Designing a minibinder against a bacterial SIS domain-containing protein

This site on a bacterial SIS domain-containing protein mixes nonpolar side chains with flexible lysines, glutamines and asparagines, spread over a helix, a strand and nearby loops. A binder must cover the nonpolar surface while compensating any polar group that it strips of water.

Target sequence: MLTQRNHKLKSKTQIVGPYLNNGIPNVLDFLKFSKINDCFFSNYFEKLNSKILDVNDKQLFAAIQLILKTNQNKKKLMIFGNGGSAAIASHIAVDFTKAVRIRATNYNEADLITCLSNDFGYQYWVSQAIEFYADKGDIIILISSSGTSSNIINGAKKANEMGLKVISFTGFKKDSEVSKNSNLNFWVDSNEYNIIEMAHHVWLVSIIDYIEELKLQK

Starting binder, a helical protein of 65 residues: SDEEEREELRDQLIEAIDIMEAGDEEKEDMAMNYYLKVASNKEFLEDEDNSKKFDILLELIAKKL

The predicted pose of the binder on its target:
């Protein structure tokens, strides 16, 4: 048996390298677990749904009003996040722009991120993007599950220095550094990254869908 | 302390309403910031009186938009 974890080989003519076996469940582990844990998914979905529903419509309306005012003044949304929240930011920017014609952009481009990180430090690349690309009257949307990521905190502080409104989406501790530097904060009371990120995404999509419904009935 | 925070939010909500009703353009940004701060506090808005005052402010802000 090859150890560890690797199954080396020879490239084109050989297969040599360790397999990454240890700690990874196999089919037998799955079969055993599935027979004794038959409520895992229902419990998971109920937990997620409870976090999604734990939002106040008045807060959502406040975000919608602010976003509509920004668009009415011909200004844009700039959306930032890390990891899974970067993925949310990227697609939400498309949805705002395409579905409801509210200009939104993110800066999740590897060229830009590496350039700004090399020149200014990774902890400052978001703040530097805000400094370079924000217009007065733009809204900054920050998505940070922990609320403690230094690049997002510094982005919030830069937005405040420039007089820009900040809407943030956080989890974990209620009074995070990101939330303290935000004008409007959506907090998920959870310490599970995937639950937090999914709730953030649902709320952002619901805001877009509300605006689309409003546009259709006009 | 929670009671002190609740009283501060109530005072800020009332002040924001007064600013918007008066049409004081110099203080509109302050009123907007109070509005957004109160909107972020779900527990504060669960109180019926606070919720009614917030709805008044929400409408005043909407008319300005």
């Amino acid at each position: 048996m090859l150890t560890q974890r690797n199954h080396k080989l020879k490239s084109k003519t050989q297969i040599v390298g360790p397999y990454l076996n240890n700690g990874i469940p196999n089919v037998l582990d799955f079969l055993k677990f599935s027979k004794i844990n038959d409520c895992f998914f229902s419990n998971y979905f109920e937990k997620l749904n409870s976090k999604i529903l734990d939002v106040n419509d008045k807060q959502l309306f406040a975000a919608i009003q602010l976003i509509l005012k920004t668009n009415q003044n011909k200004k844009k949304l700039m959306i930032f996040g890390n990891g899974g929240s970067a993925a949310i930011a990227s697609h939400i920017a498309v949805d705002f722009t395409k579905a409801v014609r509210i200009r939104a952009t993110n800066y999740n481009e590897a060229d830009l991120i590496t350039c700004l990180s090399n020149d200014f430090g990774y902890q400052y690349w978001v703040s530097q993007a805000i400094e370079f690309y924000a217009d007065k009257g733009d809204i900054i949307i920050l998505i940070s599950s922990s609320g403690t990521s230094s690049n997002i905190i510094n982005g919030a502080k830069k937005a405040n220095e420039m007089g820009l409104k900040v809407i943030s989406f956080t989890g974990f501790k209620k009074d995070s550094e990101v939330s303290k530097n935000s004008n409007l904060n959506f907090w998920v009371d959870s310490n599970e990254y995937n639950i937090i990120e999914m709730a953030h995404h649902v709320w952002l999509v619901s805001i877009i869908d509300y605006i689309e419904e409003l546009k259709l009935q006009k | 302390s929670d009671e002190e925070e609740r009283e501060e939010l109530r005072d800020q909500l009332i002040e924001a309403i007064d600013i918007m009703e008066a049409g004081d353009e110099e203080k509109e940004d302050m009123a907007m910031n109070y509005y957004l701060k109160v909107a972020s506090n779900k527990e504060f808005l669960e109180d019926e009186d606070n919720s009614k005052k917030f709805d008044i402010l929400l409408e005043l802000i909407a008319k300005k938009l």

Every structure and effect on binding here is computed from a model's assessment of the interface, and none is measured.

Mutant 1 is p.Leu36Gln/p.Glu43Asp. In binder helix 2, Leu36 rests against target Leu66, Asn183 and Leu184, while Glu43 in helix 3 grazes target Lys174. Computed binding goes down, and the starting design remains the running best. The mutant cannot be placed reliably, possibly because a polar amide is a poor partner for the target's leucines.

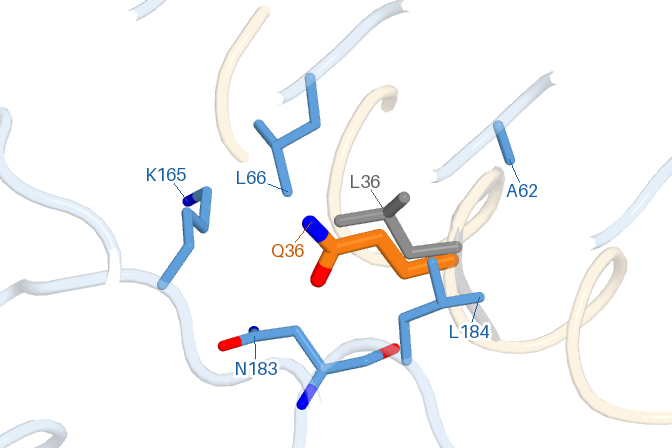
Binder p.Leu36Gln overlaid on the earlier pose near target Leu66 and Leu184, with the old side chain gray, the new one orange and target residues blue. In every panel, a dashed line is a polar contact in that particular model; only those that persist from model to model count as bonds in the text.

Mutant 2, p.Leu36Val/p.Lys37His, changes the same leucine and its neighbour Lys37, which lightly touches target Asn183. Again computed binding goes down, with no dependable pose. Valine is nonpolar but shorter and less suited to a helix, so reach and shape may matter, although the histidine could also be responsible.

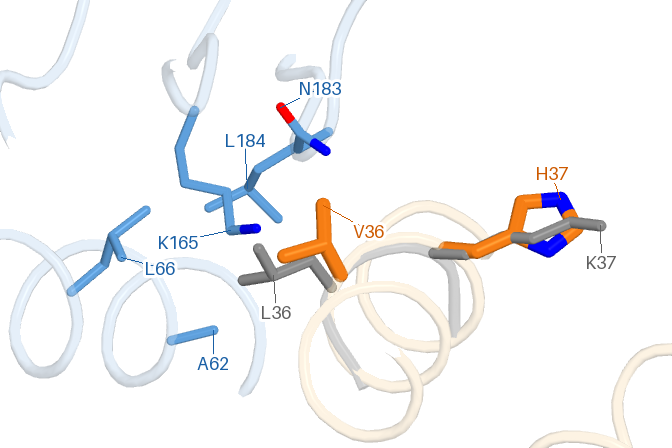
Binder p.Leu36Val/p.Lys37His overlaid on the earlier pose, beside target Leu66, Asn183 and Leu184.

Mutant 3 carries p.Leu45Phe/p.Ser51Arg/p.Ile61Leu. Leu45 in helix 3 brushes target Asn56 and Lys58; in helix 4, Ser51 hydrogen-bonds to that lysine and Ile61 grazes target Gln65. Computed binding holds about level, and the mutations are not kept. Phe45 settles against target Lys58, but Arg51 finds no steady partner and binder Asp55 loses its salt bridge to the lysine. These and other gains and losses may cancel.

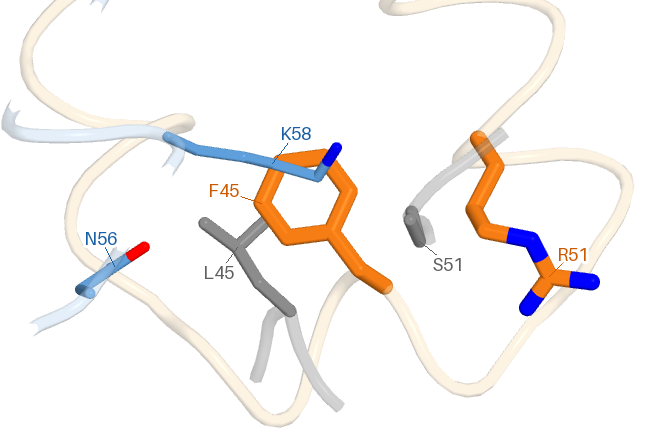
Binder p.Leu45Phe/p.Ser51Arg with target Asn56 and Lys58.

Mutant 4, p.Asp29Glu/p.Asn33His/p.Ala39Asp, alters helix 2. Asp29 forms a salt bridge with target Lys165, Asn33 hydrogen-bonds to target Lys165 and Asn183, and Ala39 just reaches target Gln59, Ala62 and Leu184. Computed binding goes down. No trustworthy complex emerges; burying a charge at position 39 is one plausible cause.

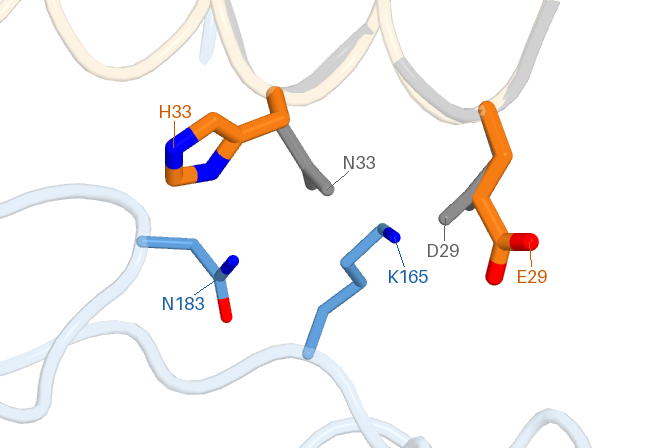
Binder p.Asp29Glu/p.Asn33His overlaid on the earlier pose, with target Lys165 and Asn183.

Mutant 5 is p.Leu36Asn/p.Phe54Met. It replaces the leucine facing target Leu66 and Leu184, and the helix 4 ring lying against target Lys58. The pair sends computed binding down and leaves the placement uncertain. Loss of nonpolar packing at either position could explain this.

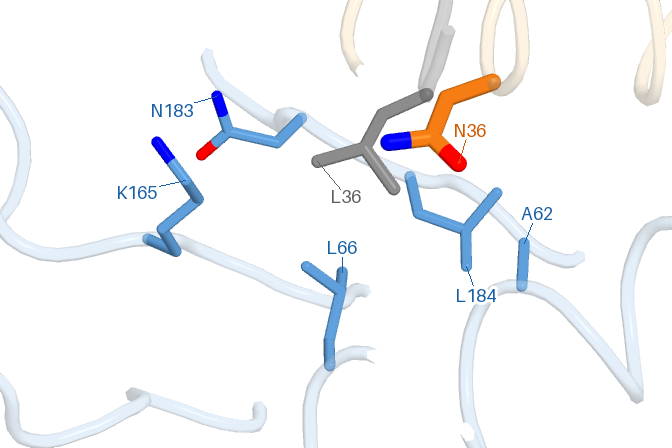
Binder p.Leu36Asn near target Leu66, Asn183 and Leu184.

Mutant 6, p.Ser40Ala/p.Phe54Lys, changes that ring along with Ser40 in helix 2, which hydrogen-bonds to the backbone of target Asn185. Computed binding goes down here too, without a reliable pose. Alanine has no hydroxyl to offer, and the new lysine may repel target Lys58.

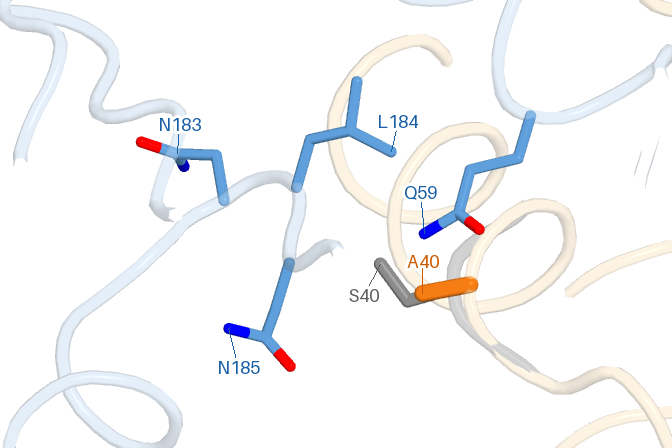
Binder p.Ser40Ala overlaid on the earlier pose, near target Gln59, Leu184 and Asn185.

Mutant 7 is p.Ser40Asn/p.Asp49Glu. Ser40 makes the backbone bond just described, whereas Asp49 in helix 4 has no lasting target contact. Computed binding goes up sharply, making this the running best. Asn40 keeps the bond to target Asn185, adds one to target Gln59 and lies against target Leu184. Glu49 stays out of contact, so the longer, versatile amide is the likelier cause, though it is not tested alone.

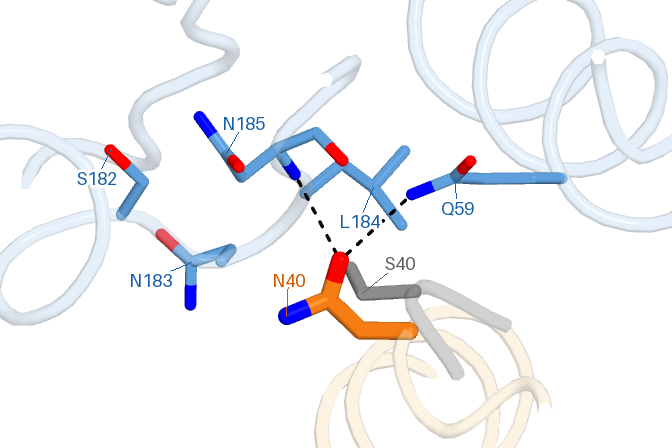
Binder p.Ser40Asn with target Gln59, Leu184 and Asn185.

Mutant 8 adds p.Ala39Tyr/p.Leu65Ala to that design. Ala39 sits close to target Asn56, Lys58, Gln59, Ala62 and Leu184, and the terminal Leu65 covers target Gln65, Leu68 and Lys69. Computed binding goes down steeply, and the model finds no convincing arrangement. Tyrosine may be too large for its space, while alanine probably gives up packing at the chain's end.

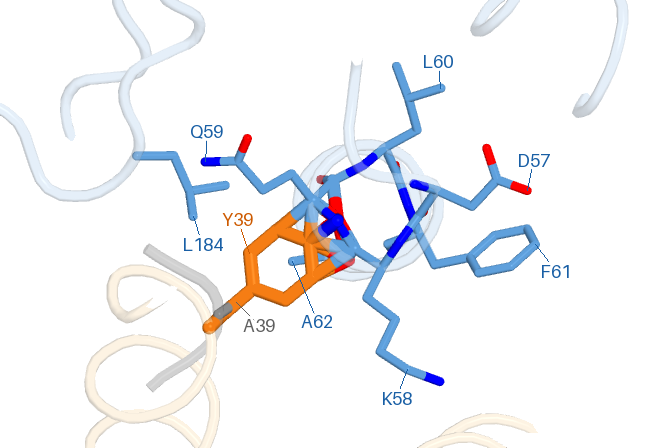
Binder p.Ala39Tyr among target Lys58, Gln59, Ala62 and Leu184.

Mutant 9 combines p.Tyr35Arg/p.Leu36Ala/p.Leu58Gln. Tyr35 in helix 2 leans on target Ala62 and Gln65, hydrogen-bonding to the latter. Leu36 meets target Leu66, Lys165, Asn183 and Leu184, and Leu58 in helix 4 contacts target Phe61 and makes a backbone hydrogen bond with target Gln65. Computed binding goes far down. The pose is unresolved, plausibly because so much nonpolar surface disappears at once.

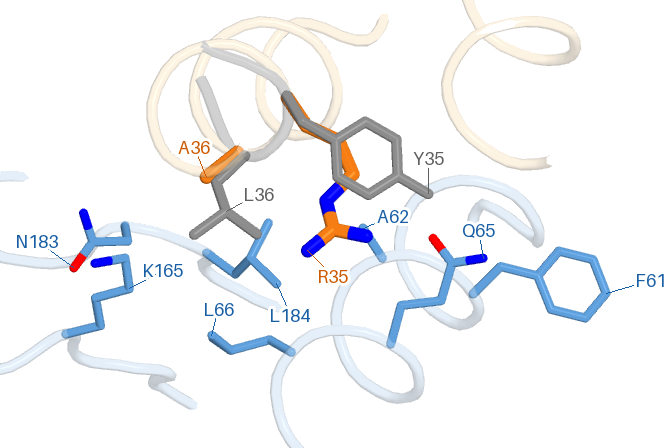
Binder p.Tyr35Arg/p.Leu36Ala overlaid on the earlier pose, facing target Ala62, Gln65, Leu66 and Leu184.

Mutant 10, p.Lys42Ile/p.Leu45Glu, alters helix 3, where Lys42 pairs with target Asp54 and Leu45 now rests on target Lys58. Computed binding goes down by a wide margin, and no credible pose remains. Isoleucine cannot form the salt bridge, and any attraction between glutamate and the target lysine apparently fails to compensate.

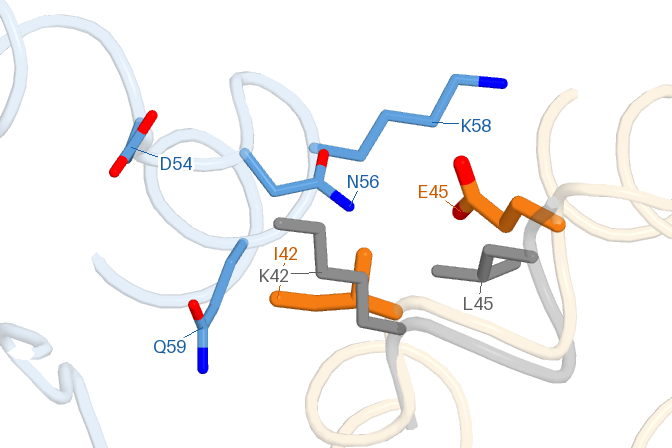
Binder p.Lys42Ile/p.Leu45Glu with target Asp54, Asn56, Lys58 and Gln59.

Mutant 11 is p.Tyr35Gln/p.Lys53Leu. Tyr35 contacts target Ala62 and Gln65, while Lys53 in helix 4 has no steady target partner. Computed binding goes up, and both mutations join the running best. Gln35 still touches target Ala62 and hydrogen-bonds to target Gln65, suggesting that the ring is dispensable. Leu53 makes no lasting contact, and the binder loses Asp29's salt bridge and some Leu36 packing, so the contacts do not explain the gain.

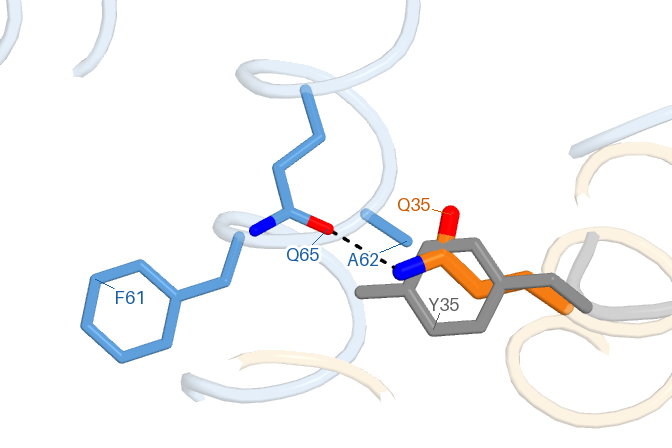
Binder p.Tyr35Gln beside target Phe61, Ala62 and Gln65.

Mutant 12 brings p.Gln12Met/p.Asn33Asp/p.Glu46Asp. Asn33 hydrogen-bonds to target Lys165; neither Gln12 in helix 1 nor Glu46 in helix 3 steadily engages the target. With these, computed binding goes up, and all are carried forward. Asp33 forms a salt bridge with target Lys165, Asp46 hydrogen-bonds to target Asn56, and Met12 remains uninvolved. Either aspartate could account for the gain, through charge pairing or a better-placed carboxylate.

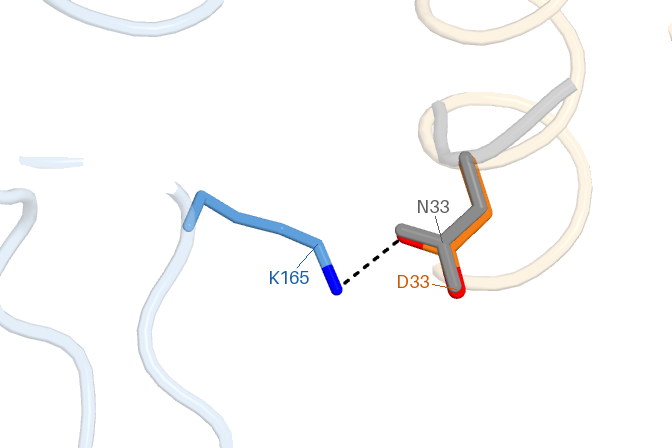
Binder p.Asn33Asp with target Lys165.

Mutant 13, p.Asp46Arg/p.Phe54Gln, replaces the aspartate bonded to target Asn56 and the ring on target Lys58. Computed binding goes down heavily. Gln54 still lies against the lysine, but Arg46 has no stable contact, and binder Lys42 loses its salt bridge to target Asp54. A loosened hold on this target loop may be the cause.

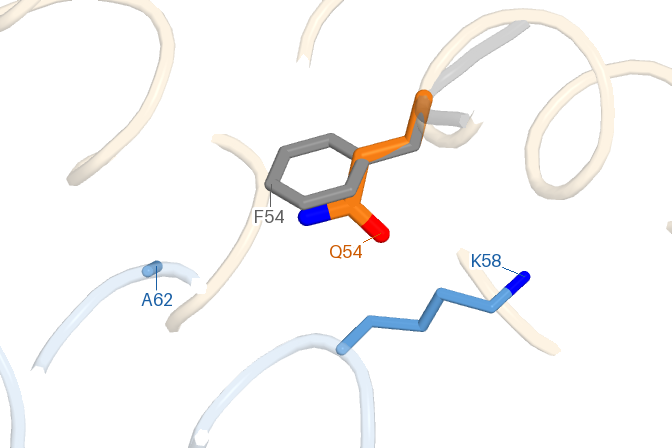
Binder p.Phe54Gln with target Lys58 and Ala62.

Mutant 14, p.Asp46Gly/p.Phe54Tyr, changes the same partners of target Asn56 and Lys58. Once more, computed binding goes far down. Tyr54 preserves the packing, yet the hydrogen bond from position 46 and binder Lys42's salt bridge both vanish. The repeated pattern points to Asp46, although a cost from replacing Phe54 cannot be excluded.

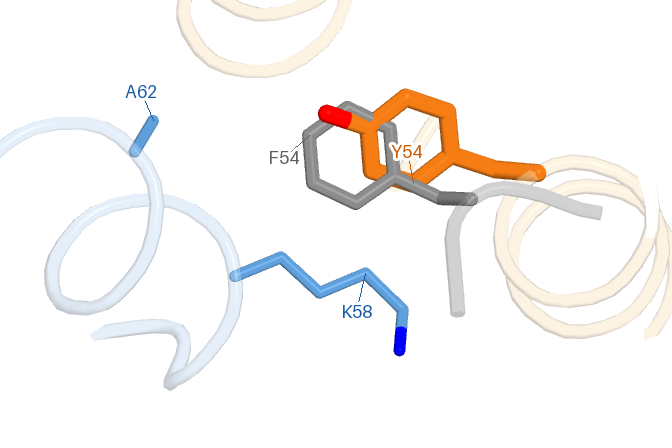
Binder p.Phe54Tyr beside target Lys58 and Ala62.

Mutant 15 is p.Ala39Val/p.Ala62Val/p.Leu65Gly. Ala39 has a backbone hydrogen bond with target Gln59, binder Ala62 in helix 4 grazes target Gln65, and Leu65 covers target Gln65, Leu68 and Lys69. Computed binding goes down sharply. Val39 fits against target Lys58 and Gln59, but Val62 and Gly65 make no steady contact, and binder Leu36 leaves target Leu184. Lost terminal packing and crowding at position 39 may both contribute.

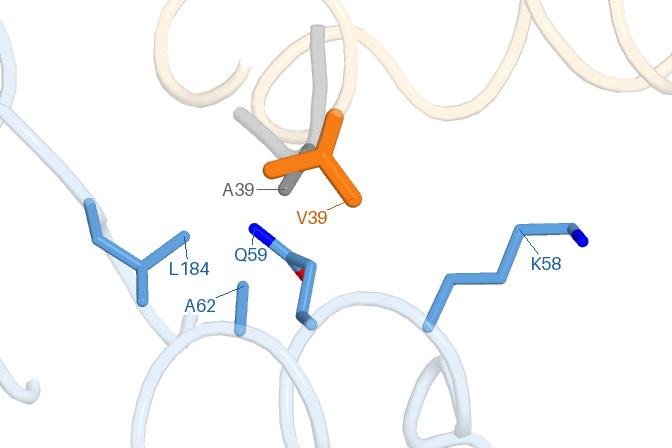
Binder p.Ala39Val among target Lys58, Gln59, Ala62 and Leu184.

The best design overall is mutant 12, with computed binding far above that of the start. It accumulates p.Gln12Met/p.Asn33Asp/p.Tyr35Gln/p.Ser40Asn/p.Glu46Asp/p.Asp49Glu/p.Lys53Leu, and its interface is predicted with confidence.

Final sequence: SDEEEREELRDMLIEAIDIMEAGDEEKEDMAMDYQLKVANNKEFLDDEENSKLFDILLELIAKKL

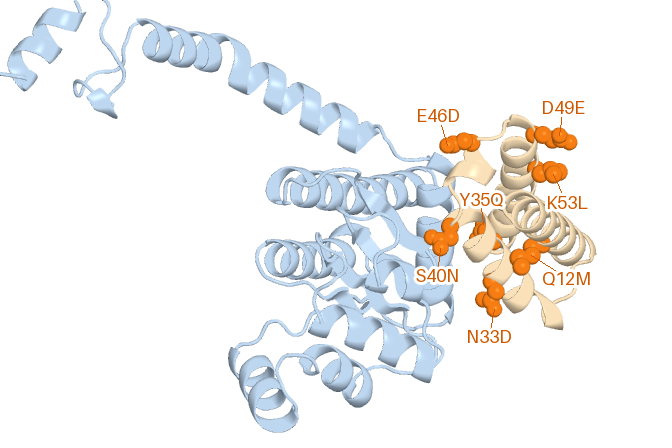
The whole final complex, with the target pale blue, the binder pale orange and side chains that differ from the start as orange spheres.

The predictions favor nonpolar packing bordered by matched polar groups, though no mutation is tested singly. On the binder, that means leucine at 36 against target Leu66 and Leu184, at 58 against target Phe61, and at 65 against target Leu68 and Lys69. Binder Leu45 and Phe54 lie along target Lys58, whose charge is met by binder Asp55.

Among polar binder positions, the predictions favor asparagine at 40 for the backbone of target Asn185, glutamine at 35 for target Gln65, and aspartate at 33 for target Lys165. Lysine at 42 and aspartate at 46 suit the target loop bearing Asp54 and Asn56. The models disfavor designs that shorten Leu36 or make it polar, enlarge Ala39, trim Leu65, or replace Lys42, Asp46 or Phe54.